# Tuning a nanobody against a Dabb family protein

The target is a Dabb family protein from Acidimicrobiia, and the binder is a 121-residue nanobody. Every structure and binding effect described here is a computational prediction, not a laboratory measurement.

Target sequence: MIHHVVMFRFRDGVTDDQVTGMHRAITAMPDAIDTIVEYRCGADLDLTDGTWDYALVGSFRTWDDYEVYRDHPVHQSILSDVISPLVAEKARVQFET

Starting nanobody: QVQLQESGGGLVQAGGSLRLSCTYSGQFFSLYSFGWFRQAPGKERETVATIAGIDLKTQYADAVKGRFTISRDNAKDTVYLEMNSLKPEDTAVYYCASLFLPRRGGEYDNWGQGTQVTVSS

A model of the two together, with the target as the first chain:
Amino acid sequence: MIHHVVMFRFRDGVTDDQVTGMHRAITAMPDAIDTIVEYRCGADLDLTDGTWDYALVGSFRTWDDYEVYRDHPVHQSILSDVISPLVAEKARVQFET
Amino acid sequence: QVQLQESGGGLVQAGGSLRLSCTYSGQFFSLYSFGWFRQAPGKERETVATIAGIDLKTQYADAVKGRFTISRDNAKDTVYLEMNSLKPEDTAVYYCASLFLPRRGGEYDNWGQGTQVTVSS
Repeated sequence: MIHHVVMFRFRDGVTDDQVTGMHRAITAMPDAIDTIVEYRCGADLDLTDGTWDYALVGSFRTWDDYEVYRDHPVHQSILSDVISPLVAEKARVQFET
Repeated sequence: QVQLQESGGGLVQAGGSLRLSCTYSGQFFSLYSFGWFRQAPGKERETVATIAGIDLKTQYADAVKGRFTISRDNAKDTVYLEMNSLKPEDTAVYYCASLFLPRRGGEYDNWGQGTQVTVSS
């Protein structure tokens, strides 16, 4: 099982409504991309210092299935039209279990 | 709140043409699939044409192939239906509808109020 983990920090001036719209688009992705086995995401709880603003975890059976997701037109369009305008920084890690 | 508003309906003689417009007033227009549907009195609502979000793939009902063209303008957040060679059988209320993201088995869940098209002999 391949796990893809991403965290975001938002640009200055990003509103709660904009984050809600982004979250709606991200949570719809498993319905559009068949290779996603599990997909969890959400905004930071804002309960401790030093945390990032948003995270997602996606799980895939194989590296090839992750590459289908990575290159999928739905994923690419959400990245360019929804996520990229709001995000200042990304951090990523990918691990296998 | 997301809204769809149809316009361009009216009365036209058989063989004539009309252009329907559907304006979208929400976020992420390019990610939505859109469709035109119609319902004649006493009949079930039927699909006329669809255009997918993202890959822009179109589909048409057999009854309108070659006569109707669906298109979209992402700069104006508008979907169009060009209707040519109109027949009396095309008389119906025409509805615009949307579906977030192109997905299999997804039902169109946001609908306009409709615009009347009447084709006379």

Residues are numbered sequentially along each chain, without an antibody numbering scheme.

The starting design rests its three binding loops on a helical face of the target. In CDR1, Phe28 and Leu31 make packing contacts, while Ser30 and Tyr32 hydrogen-bond to the target's Asp81 and Arg24, respectively. CDR2 contributes Ile54, and CDR3 brings Phe100, Leu101 and Arg103.

Each round makes one substitution in the nanobody and compares the result with the template, the best design so far.

## Round 1. Does methionine in place of Gln27 cost us any predicted binding?

Gln27, in CDR1, makes no consistent contact with the target.

Prediction: No cost; binding holds about level. Met27 only grazes the target's Asp17 and Gly21, probably burying too little surface to matter. The starting design remains the template.

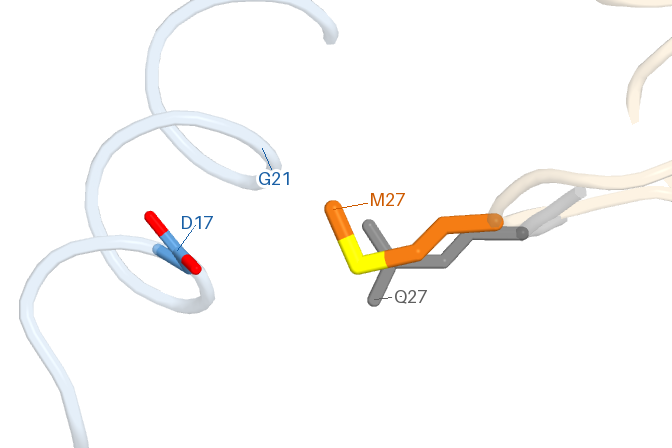
Methionine in place of Gln27 near target Asp17 and Gly21, with the old side chain gray, the new one orange and target residues blue. Only one of the repeated predictions is pictured each time, with dashes for its possible hydrogen bonds; the text counts only contacts that most of the models share.

## Round 2. Is the variant with proline in place of Ile54 a stronger predicted binder?

Ile54, in CDR2, lies against the target's Pro73, Val74 and Ser77.

Prediction: No, it's weaker, and no reliable bound arrangement emerges. Proline has less reach and restricts the backbone, either of which could spoil the fit to this largely nonpolar patch. Ile54 stays.

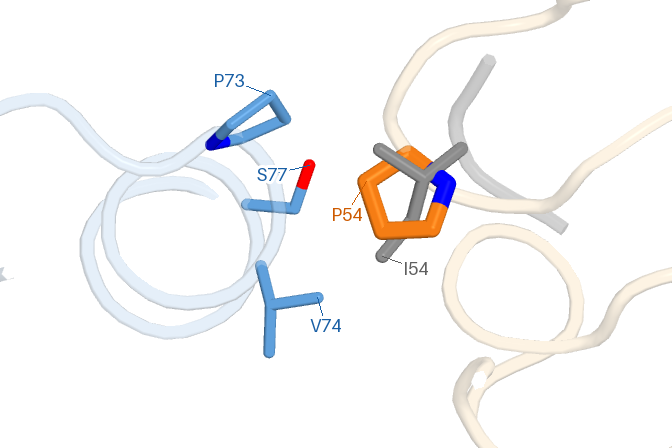
Proline in place of Ile54, with target Pro73, Val74 and Ser77.

## Round 3. Up, down, or flat: predicted binding with tyrosine in place of Leu31?

Leu31, in CDR1, rests on the target's Ser77.

Prediction: Sharply down. The variant has no dependable docking position. Leucine may fit closely against this helix, leaving a rigid aromatic ring poorly accommodated. We keep Leu31.

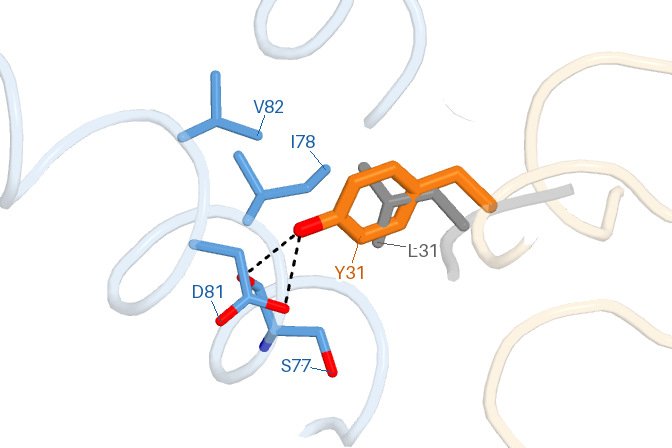
Tyrosine in place of Leu31, with target Ser77, Ile78, Asp81 and Val82.

## Round 4. Does threonine in place of Phe28 cost us any predicted binding?

Phe28, in CDR1, covers the target's Gly21 and Val82.

Prediction: Yes, a great deal, and the nanobody's placement becomes uncertain. Glycine has no side chain, so it leaves an open spot on a helix that a flat ring can cover. Small, polar threonine probably cannot. Phe28 stays.

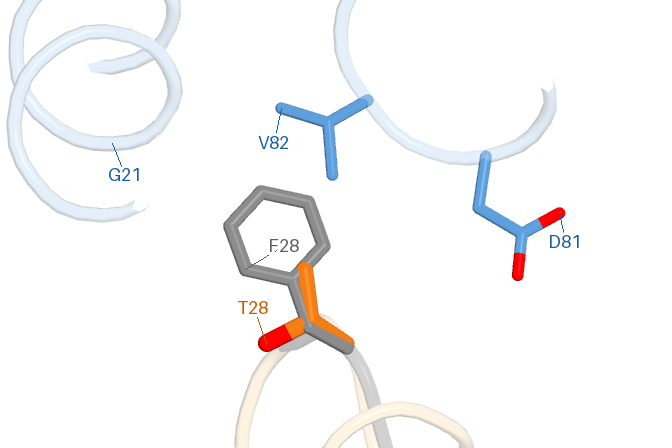
Threonine in place of Phe28, overlaid on the earlier design's pose, with target Gly21, Asp81 and Val82.

## Round 5. Is the variant with leucine in place of Phe28 a stronger predicted binder?

The same ring over the target's Gly21 and Val82 now gives way to a branched hydrocarbon.

Prediction: No, it's weaker, again without a trustworthy pose. The loss is smaller than with threonine, suggesting that nonpolar character helps but that the ring's size and shape matter too. The template is unchanged.

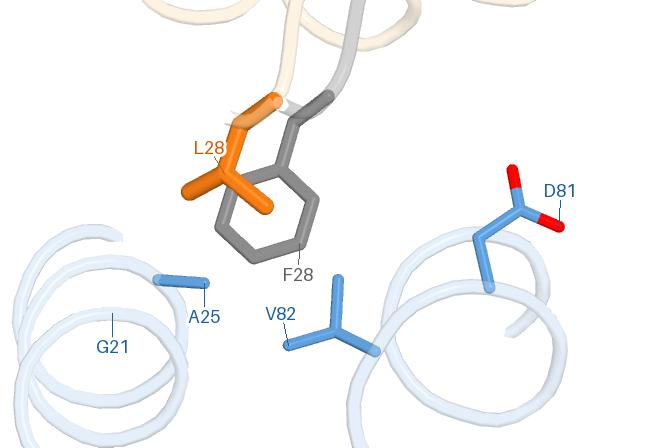
Leucine in place of Phe28, with target Gly21, Ala25, Asp81 and Val82.

## Round 6. Up, down, or flat: predicted binding with valine in place of Leu31?

Leu31 touches the target's Ser77; valine is similarly nonpolar but one carbon shorter.

Prediction: Far down, with no settled binding position. Since both a larger and a smaller residue fare badly, this site seems to need leucine's particular length and branching. Leu31 remains.

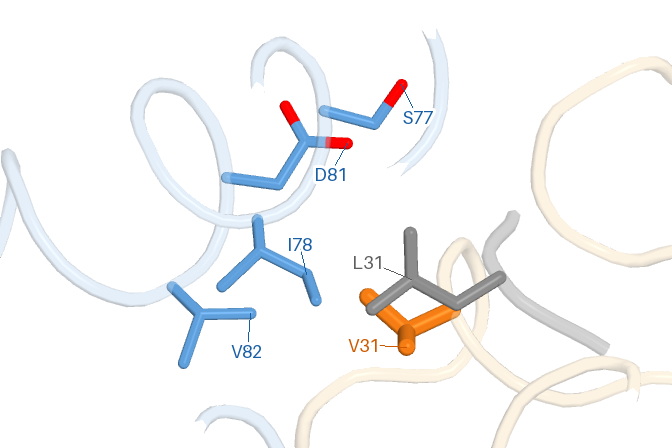
Valine in place of Leu31, with target Ser77, Ile78, Asp81 and Val82.

## Round 7. Does leucine in place of Phe100 cost us any predicted binding?

Phe100, in CDR3, sits on the target's Ala25 and Ala28.

Prediction: No, it gains binding. Leu100 contacts the target's Arg24 and Ala28. Nearby, the nanobody's Leu101 picks up target Ala32, and its Arg103 forms a salt bridge with target Asp31. A smaller nonpolar side chain may let the loop settle more closely. This variant becomes the template.

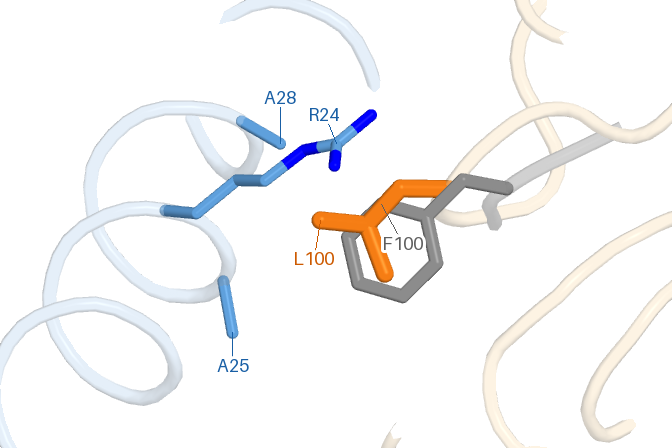
Leucine in place of Phe100, with target Arg24, Ala25 and Ala28.

## Round 8. Is the variant with histidine in place of Phe28 a stronger predicted binder?

Phe28 meets the target at Gly21 and Val82, and histidine offers another aromatic ring.

Prediction: No, it's much weaker, and its docking is unresolved. Histidine's ring is smaller and more polar. Taken together, the three replacements suggest this patch needs a side chain that is both broad and nonpolar. We keep Phe28.

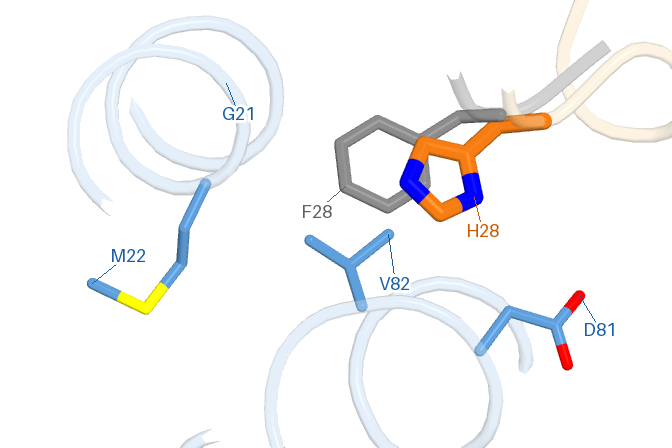
Histidine in place of Phe28, with target Gly21, Met22, Asp81 and Val82.

## Round 9. Up, down, or flat: predicted binding with leucine in place of Pro102?

Pro102, in CDR3, leans on the target's Val74.

Prediction: Steeply down, with no credible bound pose. Leucine should suit a valine neighbor, so contact chemistry alone doesn't explain this. Proline may hold the loop in a shape that presents the residues on either side. Pro102 stays.

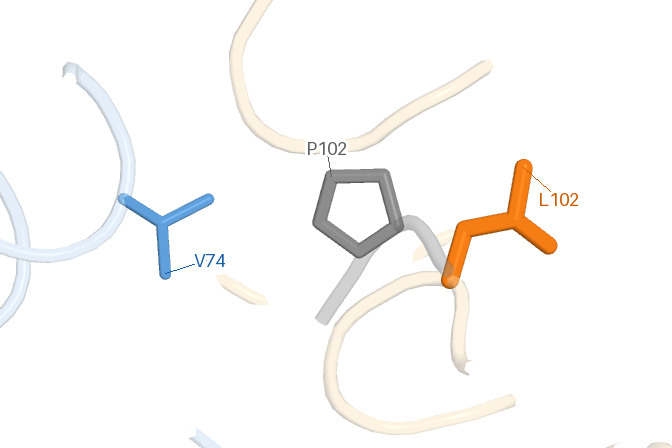
Leucine in place of Pro102, with target Val74.

## Round 10. Does tyrosine in place of Leu101 cost us any predicted binding?

Leu101, in CDR3, nestles among the target's Ala28, Ala32, Val74 and Ile78.

Prediction: No, binding improves. Tyr101 keeps those contacts, adds the target's Ala25 and Met29, and hydrogen-bonds to the backbone of both. The likely advantage is a ring that fills more nonpolar space while its hydroxyl finds polar partners.

Elsewhere, the nanobody's Leu31 gains target Ile78 and Val82, and its Arg104 hydrogen-bonds to the backbone of target Pro30. In exchange, Leu100 loosens from target Ala28, and Arg103 loses its salt bridge to target Asp31. The new template carries Leu100 and Tyr101.

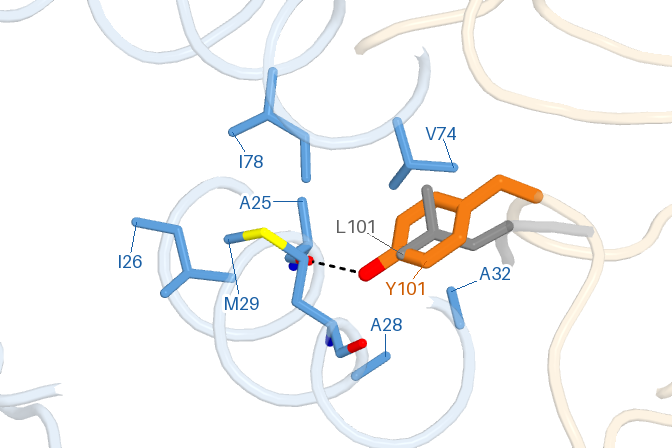
Tyrosine in place of Leu101, with target Ala25, Ala28, Met29, Ala32, Val74 and Ile78.

## Round 11. Is the variant with threonine in place of Leu100 a stronger predicted binder?

Leu100 now only brushes the target's Arg24, Ala25 and Ala28.

Prediction: No, it's far weaker, and cannot be placed with confidence. Such light contacts don't account for the loss. Leucine, like the earlier phenylalanine, may support the loop with nonpolar bulk that threonine lacks. Leu100 stays.

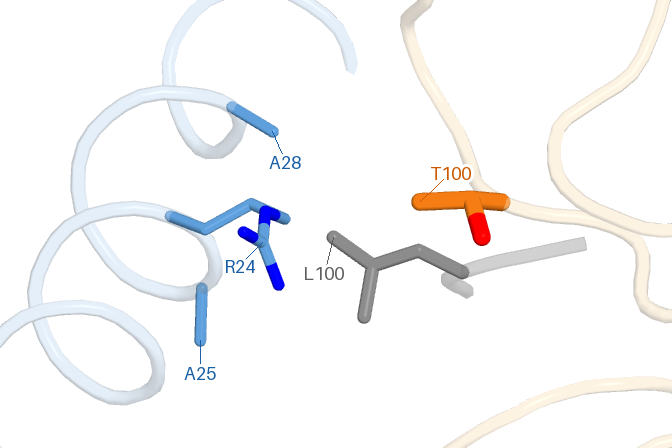
Threonine in place of Leu100, overlaid on the earlier design's pose, with target Arg24, Ala25 and Ala28.

## Round 12. Up, down, or flat: predicted binding with asparagine in place of Arg103?

Arg103, in CDR3, stretches across the target's Ala28, Asp31 and Ala32.

Prediction: Down by a wide margin, with the pose in doubt. Asparagine lacks arginine's long, flexible stem and positive charge. Both plausibly suit two alanines beside an aspartate, even without a salt bridge. We keep Arg103.

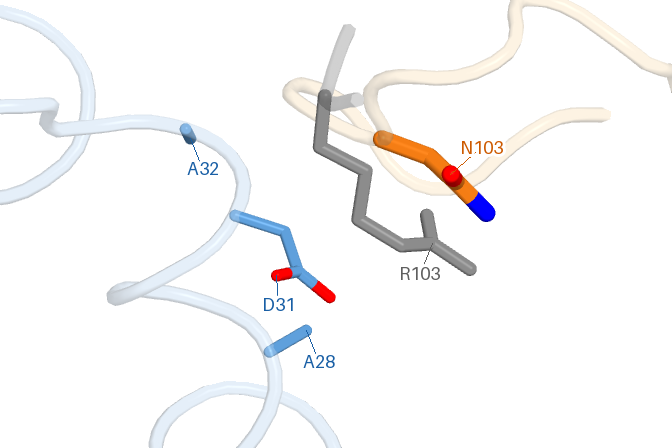
Asparagine in place of Arg103, overlaid on the earlier design's pose, with target Ala28, Asp31 and Ala32.

## Round 13. Does arginine in place of Tyr101 cost us any predicted binding?

Tyr101 hydrogen-bonds to the target backbone at Ala25 and Met29, amid nonpolar target residues including Val74 and Ile78.

Prediction: Yes, the loss is large, and no convincing complex emerges. Arginine can donate hydrogen bonds too, but burying its charge where leucine and tyrosine fit is probably costly. Tyr101 remains.

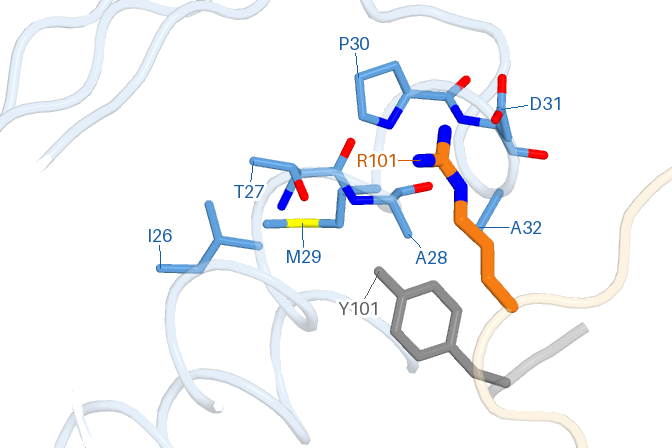
Arginine in place of Tyr101, overlaid on the earlier design's pose, with target residues Ile26 through Ala32.

## Round 14. Is the variant with methionine in place of Gln27 a stronger predicted binder?

This repeats round 1 on the current template, where Gln27 touches the target's Gln18.

Prediction: Yes, much stronger. Met27 lies against the target's Asp17 and Gln18, perhaps covering the carbon portions of their side chains. One added contact hardly explains so large a gain. The CDR3 substitutions may have shifted the nanobody enough to bring methionine within useful reach, a reason to retest neutral substitutions as a design changes. Met27 joins the template.

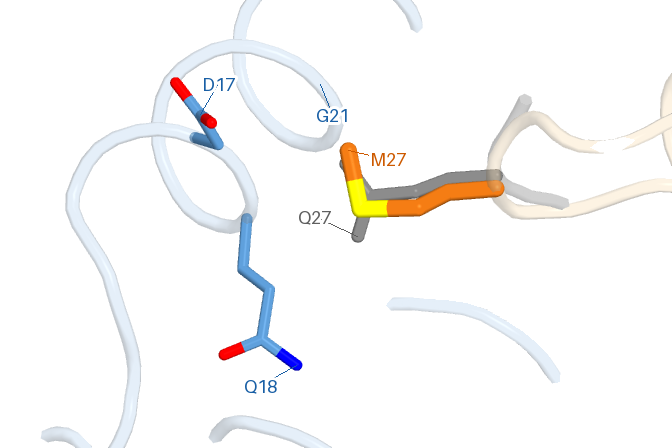
Methionine in place of Gln27, with target Asp17, Gln18 and Gly21.

## Round 15. Up, down, or flat: predicted binding with tyrosine in place of Arg103?

Arg103 still spans the target's Ala28, Asp31 and Ala32.

Prediction: Well down, with no reliable docking. Bulky tyrosine does not rescue what short asparagine lost, which points to arginine's charge, its flexible reach or both. Arg103 stays.

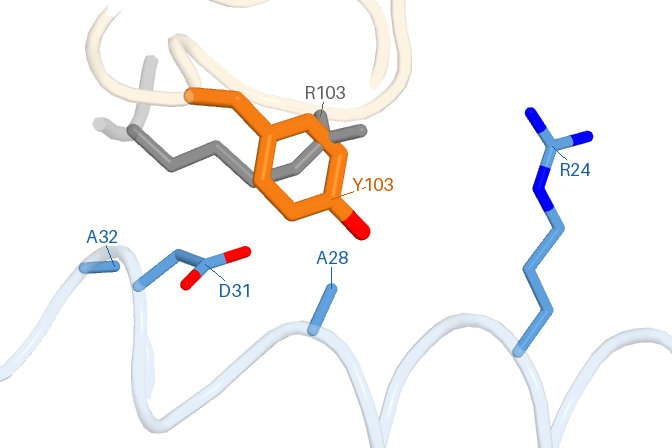
Tyrosine in place of Arg103, with target Arg24, Ala28, Asp31 and Ala32.

## Round 16. Does serine in place of Ile54 cost us any predicted binding?

Ile54 continues to cover the target's Pro73, Val74 and Ser77.

Prediction: Yes, a lot. Ser54 just skims target Ser77, and the nanobody's Arg103 ends up near target Arg24, bringing positive charges together. As with proline, losing isoleucine's nonpolar reach is a likely cause, perhaps compounded here by repulsion. Ile54 is retained.

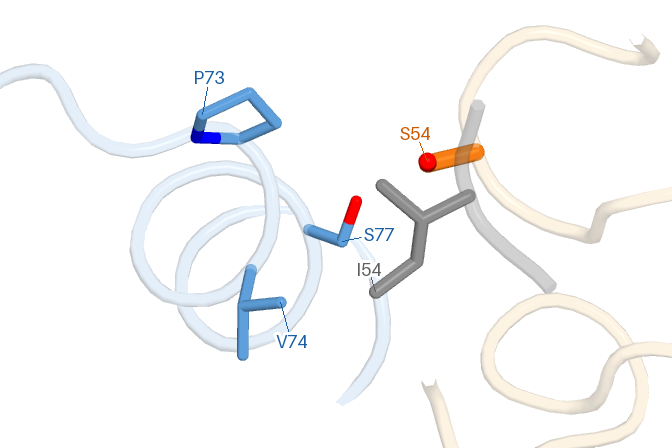
Serine in place of Ile54, with target Pro73, Val74 and Ser77.

## What this target wants from a binder

The best design is the round 14 template, carrying Met27, Leu100 and Tyr101. Its interface is modelled with confidence, and it is predicted to bind far better than the starting nanobody.

Final nanobody: QVQLQESGGGLVQAGGSLRLSCTYSGMFFSLYSFGWFRQAPGKERETVATIAGIDLKTQYADAVKGRFTISRDNAKDTVYLEMNSLKPEDTAVYYCASLLYPRRGGEYDNWGQGTQVTVSS

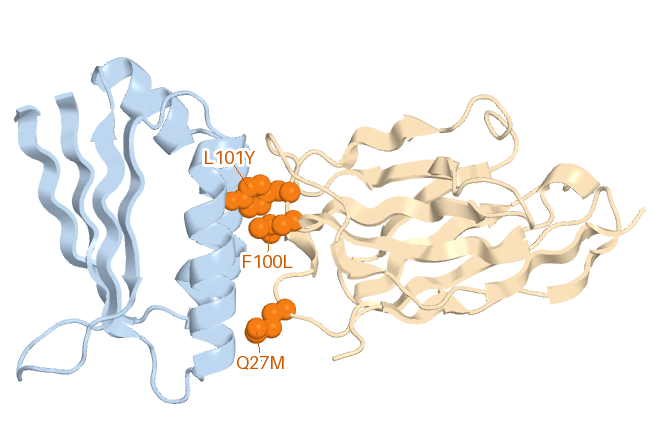
The final complex, with the target pale blue, the nanobody pale orange and side chains that differ from the start as orange spheres.

The predictions favor closely fitted, largely nonpolar side chains against the target's helices. In CDR3, Tyr101 fills the space around target Ala28, Met29, Ala32, Val74 and Ile78 while hydrogen-bonding to the backbone. In CDR1, Phe28 supplies a broad ring over target Gly21 and Val82, and Leu31 fits against target Ser77, Ile78 and Val82. Ile54 covers the patch around target Val74. Met27 helps beside target Asp17 and Gln18, though only with the CDR3 substitutions present. Leu100 and Pro102 may matter mainly for loop shape.

Polar contacts complete the modelled interface. The nanobody's Arg103 lies along target Asp31, Arg104 makes a backbone hydrogen bond with that residue and a salt bridge with target Asp34, and Ser30 hydrogen-bonds to target Asp81. Of these three, only Arg103 is tested by substitution.

The predictions argue against smaller or more polar residues at nanobody positions 28 and 54, resizing Leu31, threonine at 100, a positive charge at 101, and giving up Pro102 or Arg103.